Interviewer: The target is an Asp23 family protein from Pseudonocardia, possibly just one domain of it: MNDIDVTDMNDTDIPVPPESGSCADTTHQAAAAVAAAVRACPLVAGLHPGDRDHTRTDHPDRDPVLGVRLDAGTVVVGVVGYHPTRVEDLARAVRRAVRGLHPDADVTVCVEDMLPTGPEPQ

The starting binder is a nanobody, numbered sequentially along its chain: QVQLQESGGGLVQAGGSLRLSCAASGHTVSRINMGWFRQAPGKEREFVGAILGSDDFTSYADSVKDRFTISRDNAKNTVYLEMNNLKPEDTAVYYCAAVKNPYYLVRYPHLYDYWGQGTQVTVSS

Predicted complex (target, then binder):
Amino acid sequence: MNDIDVTDMNDTDIPVPPESGSCADTTHQAAAAVAAAVRACPLVAGLHPGDRDHTRTDHPDRDPVLGVRLDAGTVVVGVVGYHPTRVEDLARAVRRAVRGLHPDADVTVCVEDMLPTGPEPQ
Amino acid sequence: QVQLQESGGGLVQAGGSLRLSCAASGHTVSRINMGWFRQAPGKEREFVGAILGSDDFTSYADSVKDRFTISRDNAKNTVYLEMNNLKPEDTAVYYCAAVKNPYYLVRYPHLYDYWGQGTQVTVSS
């Protein structure tokens, strides 16, 4: 299992972090879990880092998690949805998915694009 | 710019297995999002599944979930569709496709920019 590291404990824990690299690894793993939960939403067509490429979680050795940024107590998610979904319904679904992992998180949802579900008219 | 070539199609008995390959050129499969579609005669092109270029996240149509698996071999610049427990209803031409925009992992054919030529899969009863 992925528990060779003694703690994949959350970023809010008080205990001393485990050995080298664990903070960046823990943050990246948490962001990846959020990304997976959001991508599982049927209303979500993708994750997007925003126009300024700031909604992301970087790691020195791994590919960044695009569309998820973890600020202390806040989760920022950039998403792409499908027409004719209402932006409010998309945001609500995304927030619910994130709170399934982090029930007390303050969740900011940035809707970056909305794609058609069928061929362009005319 | 991206060129896609499917292979591995053929005739297989119901309950059998088949693995399709999609070789890419002009771009690395680790940097683009790829999908598999199928089209039976007289029907619209139907989403089968997709894989995100930057990691192993995959998404599948309900009709093939738990029977089909998409994977990637970056060294060979190839994406695979492993099909198990095949049924006559799976008979179709199978296409691989790619999306230029790295942020889209989508199920609708009109959102894909590049397409292979297709490979026939026939499942006999």
């Amino acid at each position: 299992m992925n528990d060779i590291d003694v703690t994949d404990m959350n970023d809010t824990d008080i205990p001393v972090p485990p050995e080298s690299g664990s903070c960046a690894d823990t943050t990246h793993q948490a962001a990846a879990a959020v990304a997976a939960a959001v991508r599982a939403c049927p209303l979500v067509a993708g994750l997007h880092p925003g126009d300024r490429d700031h909604t992301r979680t970087d790691h020195p050795d791994r590919d960044p998690v695009l569309g998820v940024r973890l600020d202390a107590g806040t989760v920022v998610v950039g998403v792409v949805g499908y027409h004719p979904t209402r932006v409010e319904d998309l945001a609500r679904a995304v927030r619910r998915a994130v709170r399934g992992l982090h029930p007390d998180a303050d969740v900011t949802v940035c809707v970056e694009d909305m794609l058609p579900t069928g061929p362009e008219p005319q | 710019q991206v060129q896609l070539q499917e292979s591995g199609g053929g005739l297989v008995q119901a309950g059998g297995s088949l693995r399709l390959s999609c070789a890419a050129s002009g771009h690395t499969v680790s940097r683009i999002n790829m999908g598999w579609f199928r089209q039976a005669p007289g029907k619209e092109r139907e989403f089968v599944g997709a894989i995100l270029g930057s990691d192993d996240f995959t998404s599948y149509a309900d009709s093939v979930k738990d029977r089909f698996t998409i994977s990637r071999d970056n060294a060979k610049n190839t994406v695979y569709l492993e099909m198990n427990n095949l049924k006559p209803e799976d008979t179709a031409v199978y296409y691989c496709a790619a999306v230029k925009n790295p942020y889209y992992l989508v199920r609708y054919p009109h959102l894909y920019d590049y397409w292979g030529q297709g490979t026939q899969v026939t499942v006999s009863s």

Where do they meet?

Designer: The nanobody's CDR2 loop lies by a target helix carrying Ala36 and Arg39. Its CDR3 runs along strand residues Ala45 to Leu47, covers Val80, Tyr82, Asp113 and Leu115, and reaches the loop from Pro116 to Pro119. All structures here, and all verdicts on binding, come from computation rather than measurement.

Interviewer: Is a candidate with Ser54→Arg in CDR2 a poorer binder than the starting sequence?

Designer: Yes, it is predicted to be much poorer. Ser54 only grazes the target's Asp63. Arginine might seem a natural partner for that acid, but the variant has no reliable modelled placement. Perhaps the long side chain lacks room.

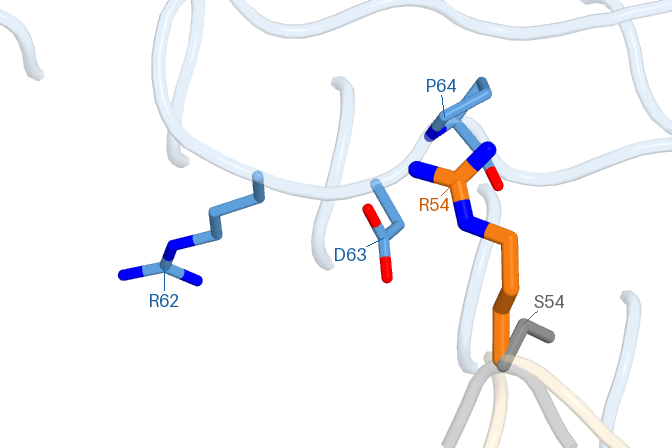
Ser54→Arg, overlaid on the earlier pose near Arg62, Asp63 and Pro64, with the old side chain gray, the new one orange and target residues blue. Each close-up shows one of several predicted models, with close polar atoms joined by dashes; the text goes by what most predictions agree on, which may be fewer bonds.

Interviewer: Suppose someone swaps in Val106→Ile in CDR3. Is that an upgrade?

Designer: No, a large predicted downgrade. Val106 rests against the target's Tyr82, and with isoleucine the binding arrangement becomes uncertain. The substitution adds just one carbon, which suggests a tight fit.

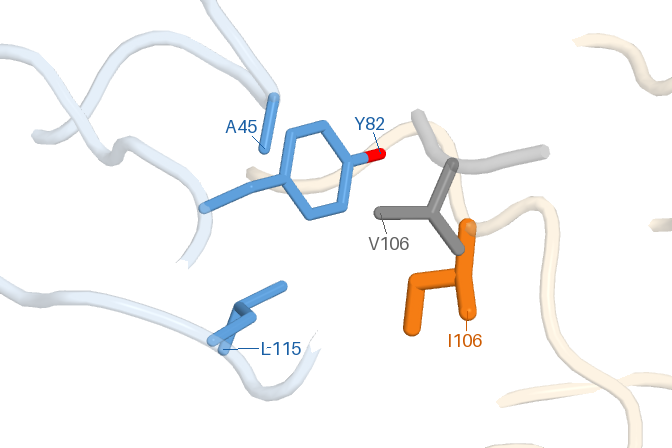
Val106→Ile beside the target's Ala45, Tyr82 and Leu115.

Interviewer: Do Ser54→Thr, Leu105→Phe and His110→Tyr together make the association less stable?

Designer: No, it is predicted to become far more stable, and this candidate becomes the parent sequence. Thr54 settles against the target's Asp63, which serine only brushed. In CDR3, Phe105 keeps leucine's backbone hydrogen bond to the target's Ala45. Tyr110 retains histidine's hydrogen bonds to the backbone of target residues Pro116 and Gly118, adds bonding to Thr117, and lies along that loop, although the binder's Leu111 loses touch with Pro116. This comparison alone cannot apportion the credit.

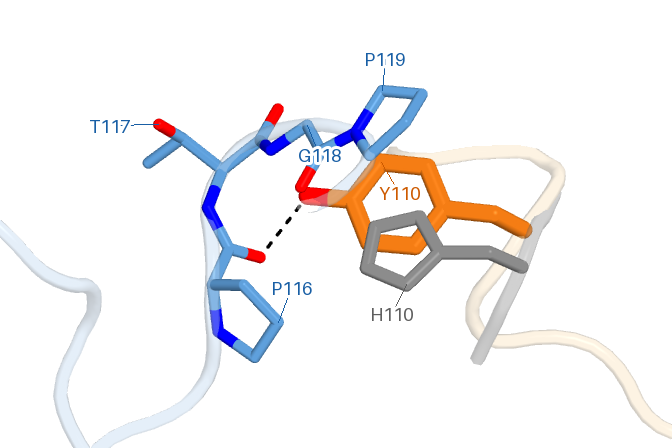
His110→Tyr against the target's Pro116, Thr117, Gly118 and Pro119.

Interviewer: I'm thinking about Leu52→Phe in CDR2. Worth it?

Designer: Probably not; binding is predicted to fall. Leu52 leans on the target's Arg39, while phenylalanine finds no lasting contact. The binder's Asp55 gains a salt bridge to Arg39, and its Phe105 gains contact with the target's Val44 and Gly46, but these apparently don't compensate. Leucine seems to fit better than a rigid ring.

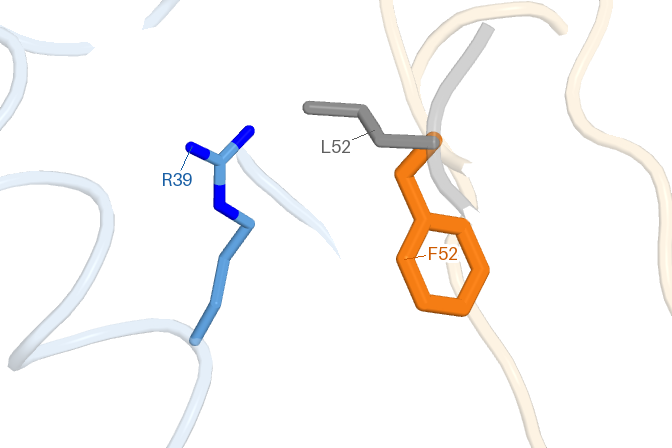
Leu52→Phe near the target's Arg39.

Interviewer: Classify Tyr103→Asp, in CDR3, as affinity-enhancing, affinity-reducing or neutral.

Designer: Strongly affinity-reducing, by prediction. Tyr103 makes a backbone hydrogen bond to the target's Leu47 and nestles against His48, Pro49 and Leu66. The variant cannot be placed with confidence. Aspartate could in principle keep the backbone bond, so the likelier problem is trading a broad ring for a small charge on a largely nonpolar patch.

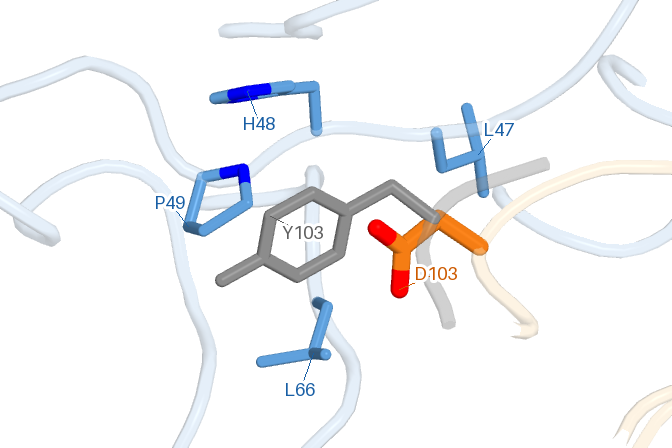
Tyr103→Asp, overlaid on the earlier pose by the target's Leu47, His48, Pro49 and Leu66.

Interviewer: What consequence does Phe57→Val have?

Designer: Predicted binding becomes much weaker. Phe57, in CDR2, covers Ala36 and Arg39 on the target's helix. With valine, no dependable complex emerges. It is still hydrophobic, but probably too short to span those residues.

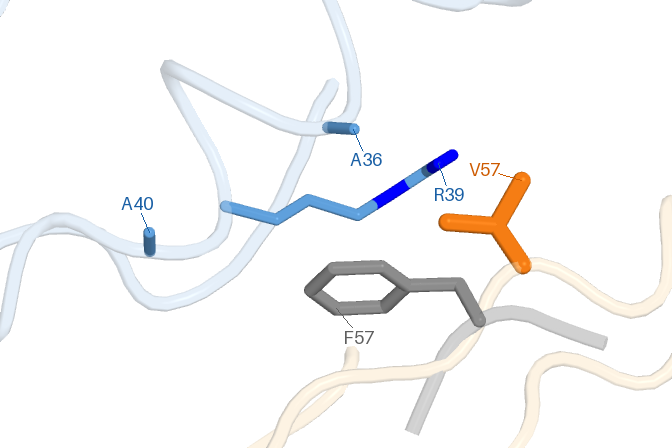
Phe57→Val facing the target's Ala36, Arg39 and Ala40.

Interviewer: Is the Phe105→Leu candidate a poorer binder than the parent sequence?

Designer: Yes, far poorer in the prediction, with no well-defined pose. This undoes just one of the earlier combined substitutions, so phenylalanine matters in this background. The contacts don't explain why, since either residue can make the backbone bond to the target's Ala45.

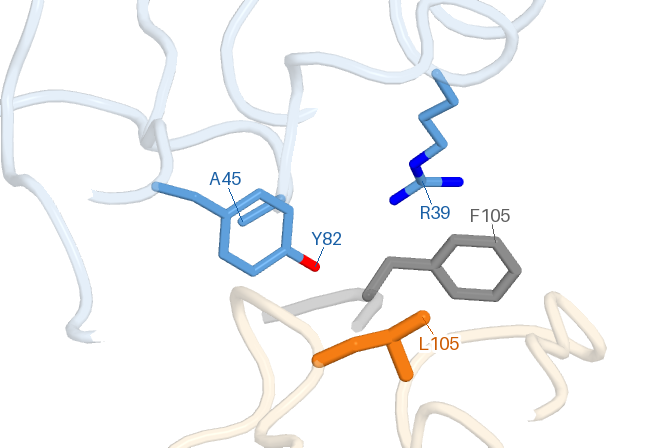
Phe105→Leu near the target's Arg39, Ala45 and Tyr82.

Interviewer: Suppose someone combines Tyr104→Phe, Tyr108→Gly and Tyr110→Phe, all in CDR3. An upgrade?

Designer: No, a steep predicted downgrade, and the docking becomes unclear. Tyr104 sits on the target's Val80 and Leu115 and hydrogen-bonds to Asp113. Tyr108 lies against the target's Tyr82 and Thr117, and Tyr110 bonds to the neighbouring loop's backbone. Phenylalanine lacks tyrosine's hydroxyl, while glycine removes the side chain and loosens the backbone. Any of these could contribute.

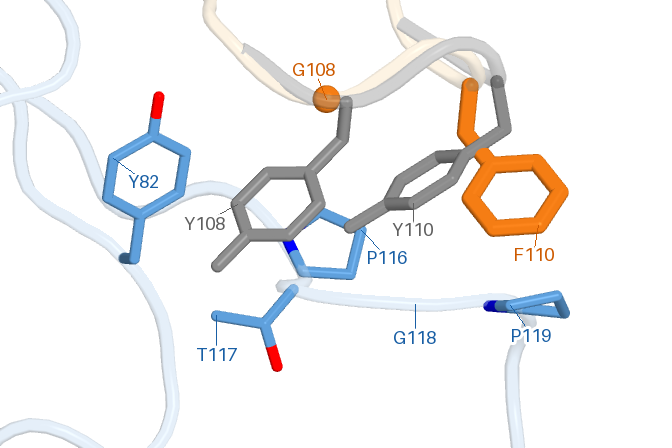
Tyr110→Phe and Tyr108→Gly, overlaid on the earlier pose by the target's Tyr82 and Pro116 to Pro119.

Interviewer: Does Tyr104→Val alone make the association less stable?

Designer: Yes, much less stable as modelled, with no convincing placement. Valine offers neither the ring that covers the target's Val80 and Leu115 nor the hydroxyl to reach Asp113. Tyrosine probably suits this spot by serving both its nonpolar and polar parts.

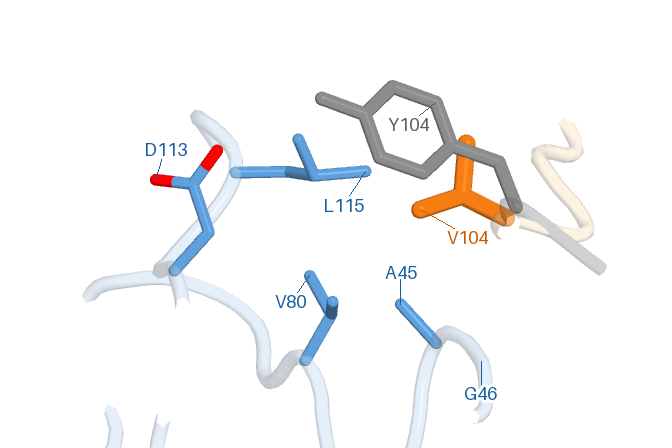
Tyr104→Val among the target's Ala45, Gly46, Val80, Asp113 and Leu115.

Interviewer: What about Phe57→Met, Tyr103→Phe and Arg107→Lys together? Worth it?

Designer: Probably not; predicted binding drops sharply, and the pose is unresolved. Methionine removes the ring against the target's helix, and phenylalanine removes a hydroxyl near its His48 and Pro49. Lysine shortens a CDR3 arginine that lightly touches the target around Arg39, Val44 and Tyr82. Each looks conservative, yet the set fails, and no single culprit can be named.

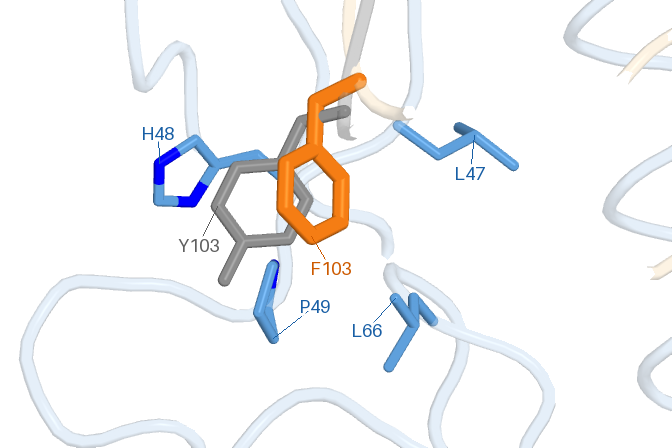
Tyr103→Phe, overlaid on the earlier pose by the target's Leu47, His48, Pro49 and Leu66.

Interviewer: How would you classify Val106→Glu with Arg107→Pro and Tyr110→Thr?

Designer: As heavily affinity-reducing in the prediction, with no trustworthy arrangement. Glutamate puts a charge where valine meets the target's Ala45 and Tyr82. Proline constrains the CDR3 backbone, and threonine gives up tyrosine's reach along the target's Pro116 to Pro119. The charge and the proline are plausible suspects, but their effects aren't separated.

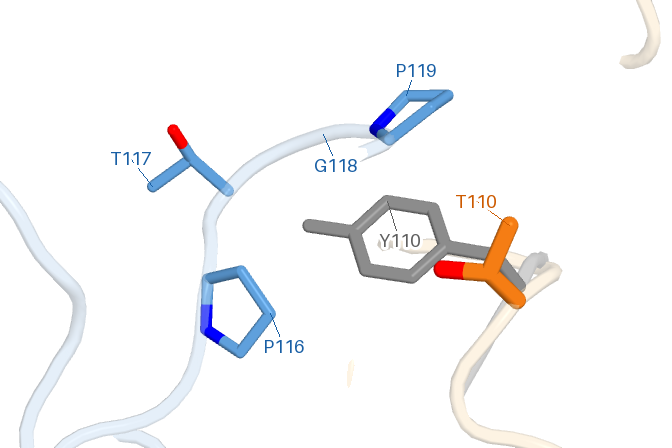
Tyr110→Thr, overlaid on the earlier pose along the target's Pro116 to Pro119.

Interviewer: What does Leu52→Tyr do to binding?

Designer: It is expected to become far weaker. Leucine's contact with the target's Arg39 gives way to an uncertain pose altogether. With phenylalanine also unfavorable here, aromatic rings seem too bulky or the wrong shape.

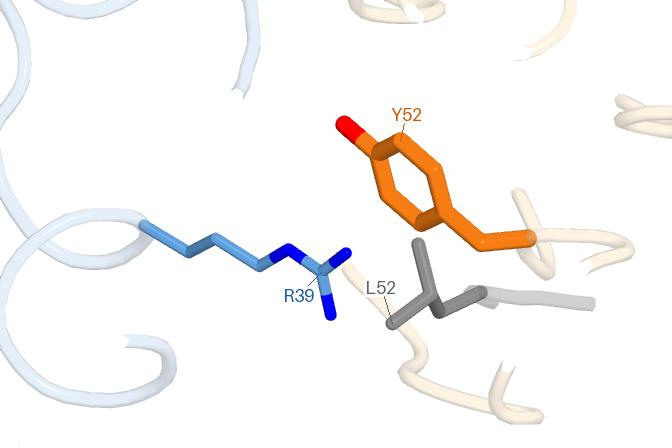
Leu52→Tyr beside the target's Arg39.

Interviewer: Is the Phe57→Asn candidate a poorer binder than the parent sequence?

Designer: Yes, a much poorer one by prediction, lacking a settled position on the target. Small, polar asparagine cannot reproduce phenylalanine's cover over the target's Ala36 and Arg39. Taken with valine, this suggests the helix needs a broad nonpolar face.

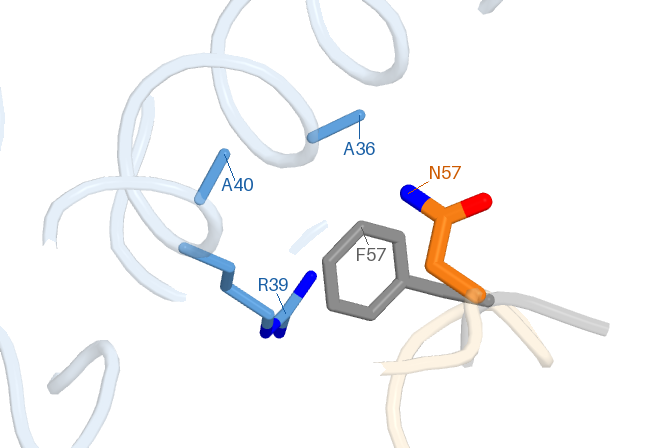
Phe57→Asn opposite the target's Ala36, Arg39 and Ala40.

Interviewer: Suppose someone swaps in Tyr110→Asn. Is that an upgrade?

Designer: Yes, a predicted upgrade, and it is carried forward as the parent sequence. Asparagine gives up tyrosine's hydrogen bonds to the target's loop and touches only Gly118, while the binder's Leu111 regains contact with the target's Pro116. A smaller residue may let its neighbour seat better, though that is only an inference. More hydrogen bonds need not mean better predicted binding.

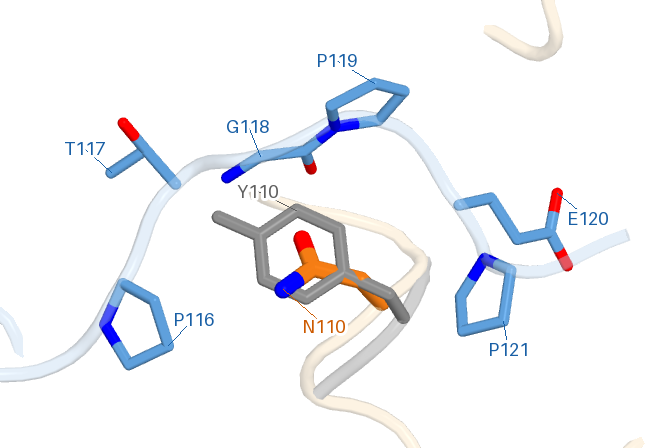
Tyr110→Asn along the target's Pro116 to Pro121.

Interviewer: Does Phe105→Trp make the association less stable?

Designer: Yes, the predicted loss is large, and the complex is no longer clearly defined. Phe105's backbone bond to the target's Ala45 doesn't account for this side-chain preference. Since leucine also fares badly, the position may need a ring of about phenylalanine's size.

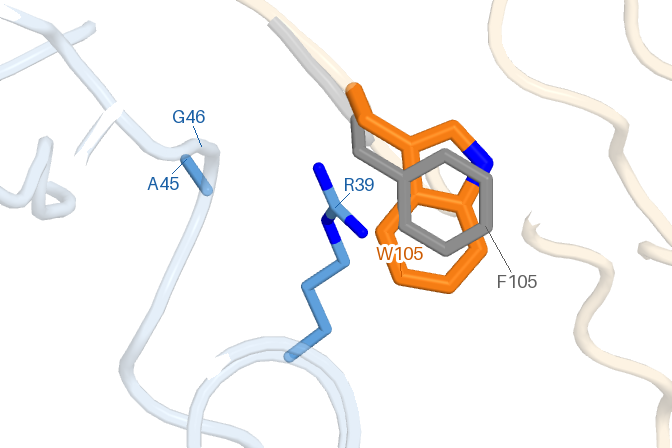
Phe105→Trp by the target's Arg39, Ala45 and Gly46.

Interviewer: I'm considering Met34→Ile, Thr54→Ser and Asn110→His together. Worth it?

Designer: Probably not; binding is predicted to decline. Position 34, in CDR1, has no persistent target contact with either residue. Ser54 returns to merely skimming the target's Asp63. His110 restores hydrogen bonds to the backbone of the target's Pro116 and Gly118 and spreads along that loop. Richer contacts there again come without a gain, though the loss can't be assigned to one substitution.

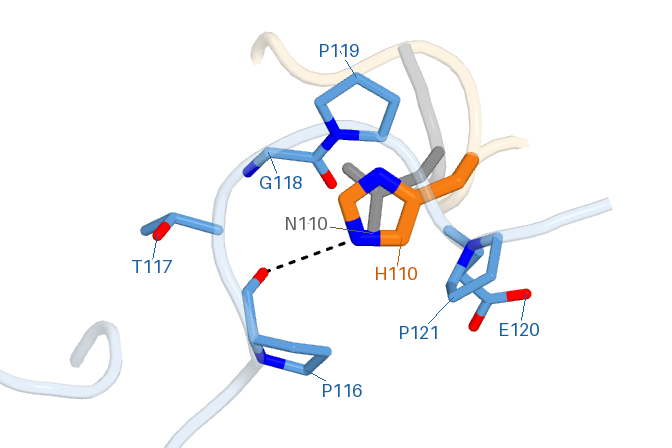
Asn110→His next to the target's Pro116 to Pro121.

Interviewer: Which design comes out best overall?

Designer: The one carrying Ser54→Thr, Leu105→Phe and His110→Asn. It is predicted to bind far better than the start, with a confidently modelled interface: QVQLQESGGGLVQAGGSLRLSCAASGHTVSRINMGWFRQAPGKEREFVGAILGTDDFTSYADSVKDRFTISRDNAKNTVYLEMNNLKPEDTAVYYCAAVKNPYYFVRYPNLYDYWGQGTQVTVSS

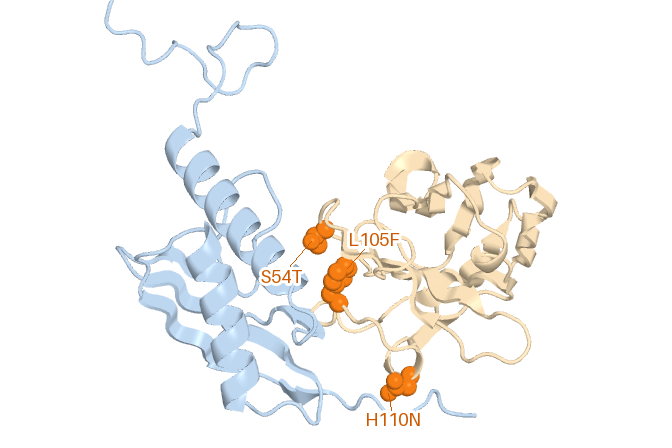
The whole final complex, with the target pale blue, the binder pale orange and side chains that differ from the start as orange spheres.

Interviewer: So what does this target want from a binder?

Designer: The predictions favor a closely fitted CDR3, with backbone hydrogen bonds from Tyr103 and Phe105 to the target's Leu47 and Ala45. They favor Tyr103's ring by the target's His48, Pro49 and Leu66, Tyr104 spanning its Val80, Leu115 and Asp113, phenylalanine at 105 and compact valine at 106. The binder's Arg107, Tyr108 and Leu111 also gather around the target's Tyr82, though none is changed alone. At 110, asparagine is preferred to tyrosine despite touching less.

In CDR2, they favor Leu52 and Phe57 against the target's helix, with threonine at 54 beside its Asp63 as a less certain preference. They argue against rings at 52, arginine at 54, small residues at 57 or 104, aspartate at 103, leucine or tryptophan at 105, and even one extra carbon at 106.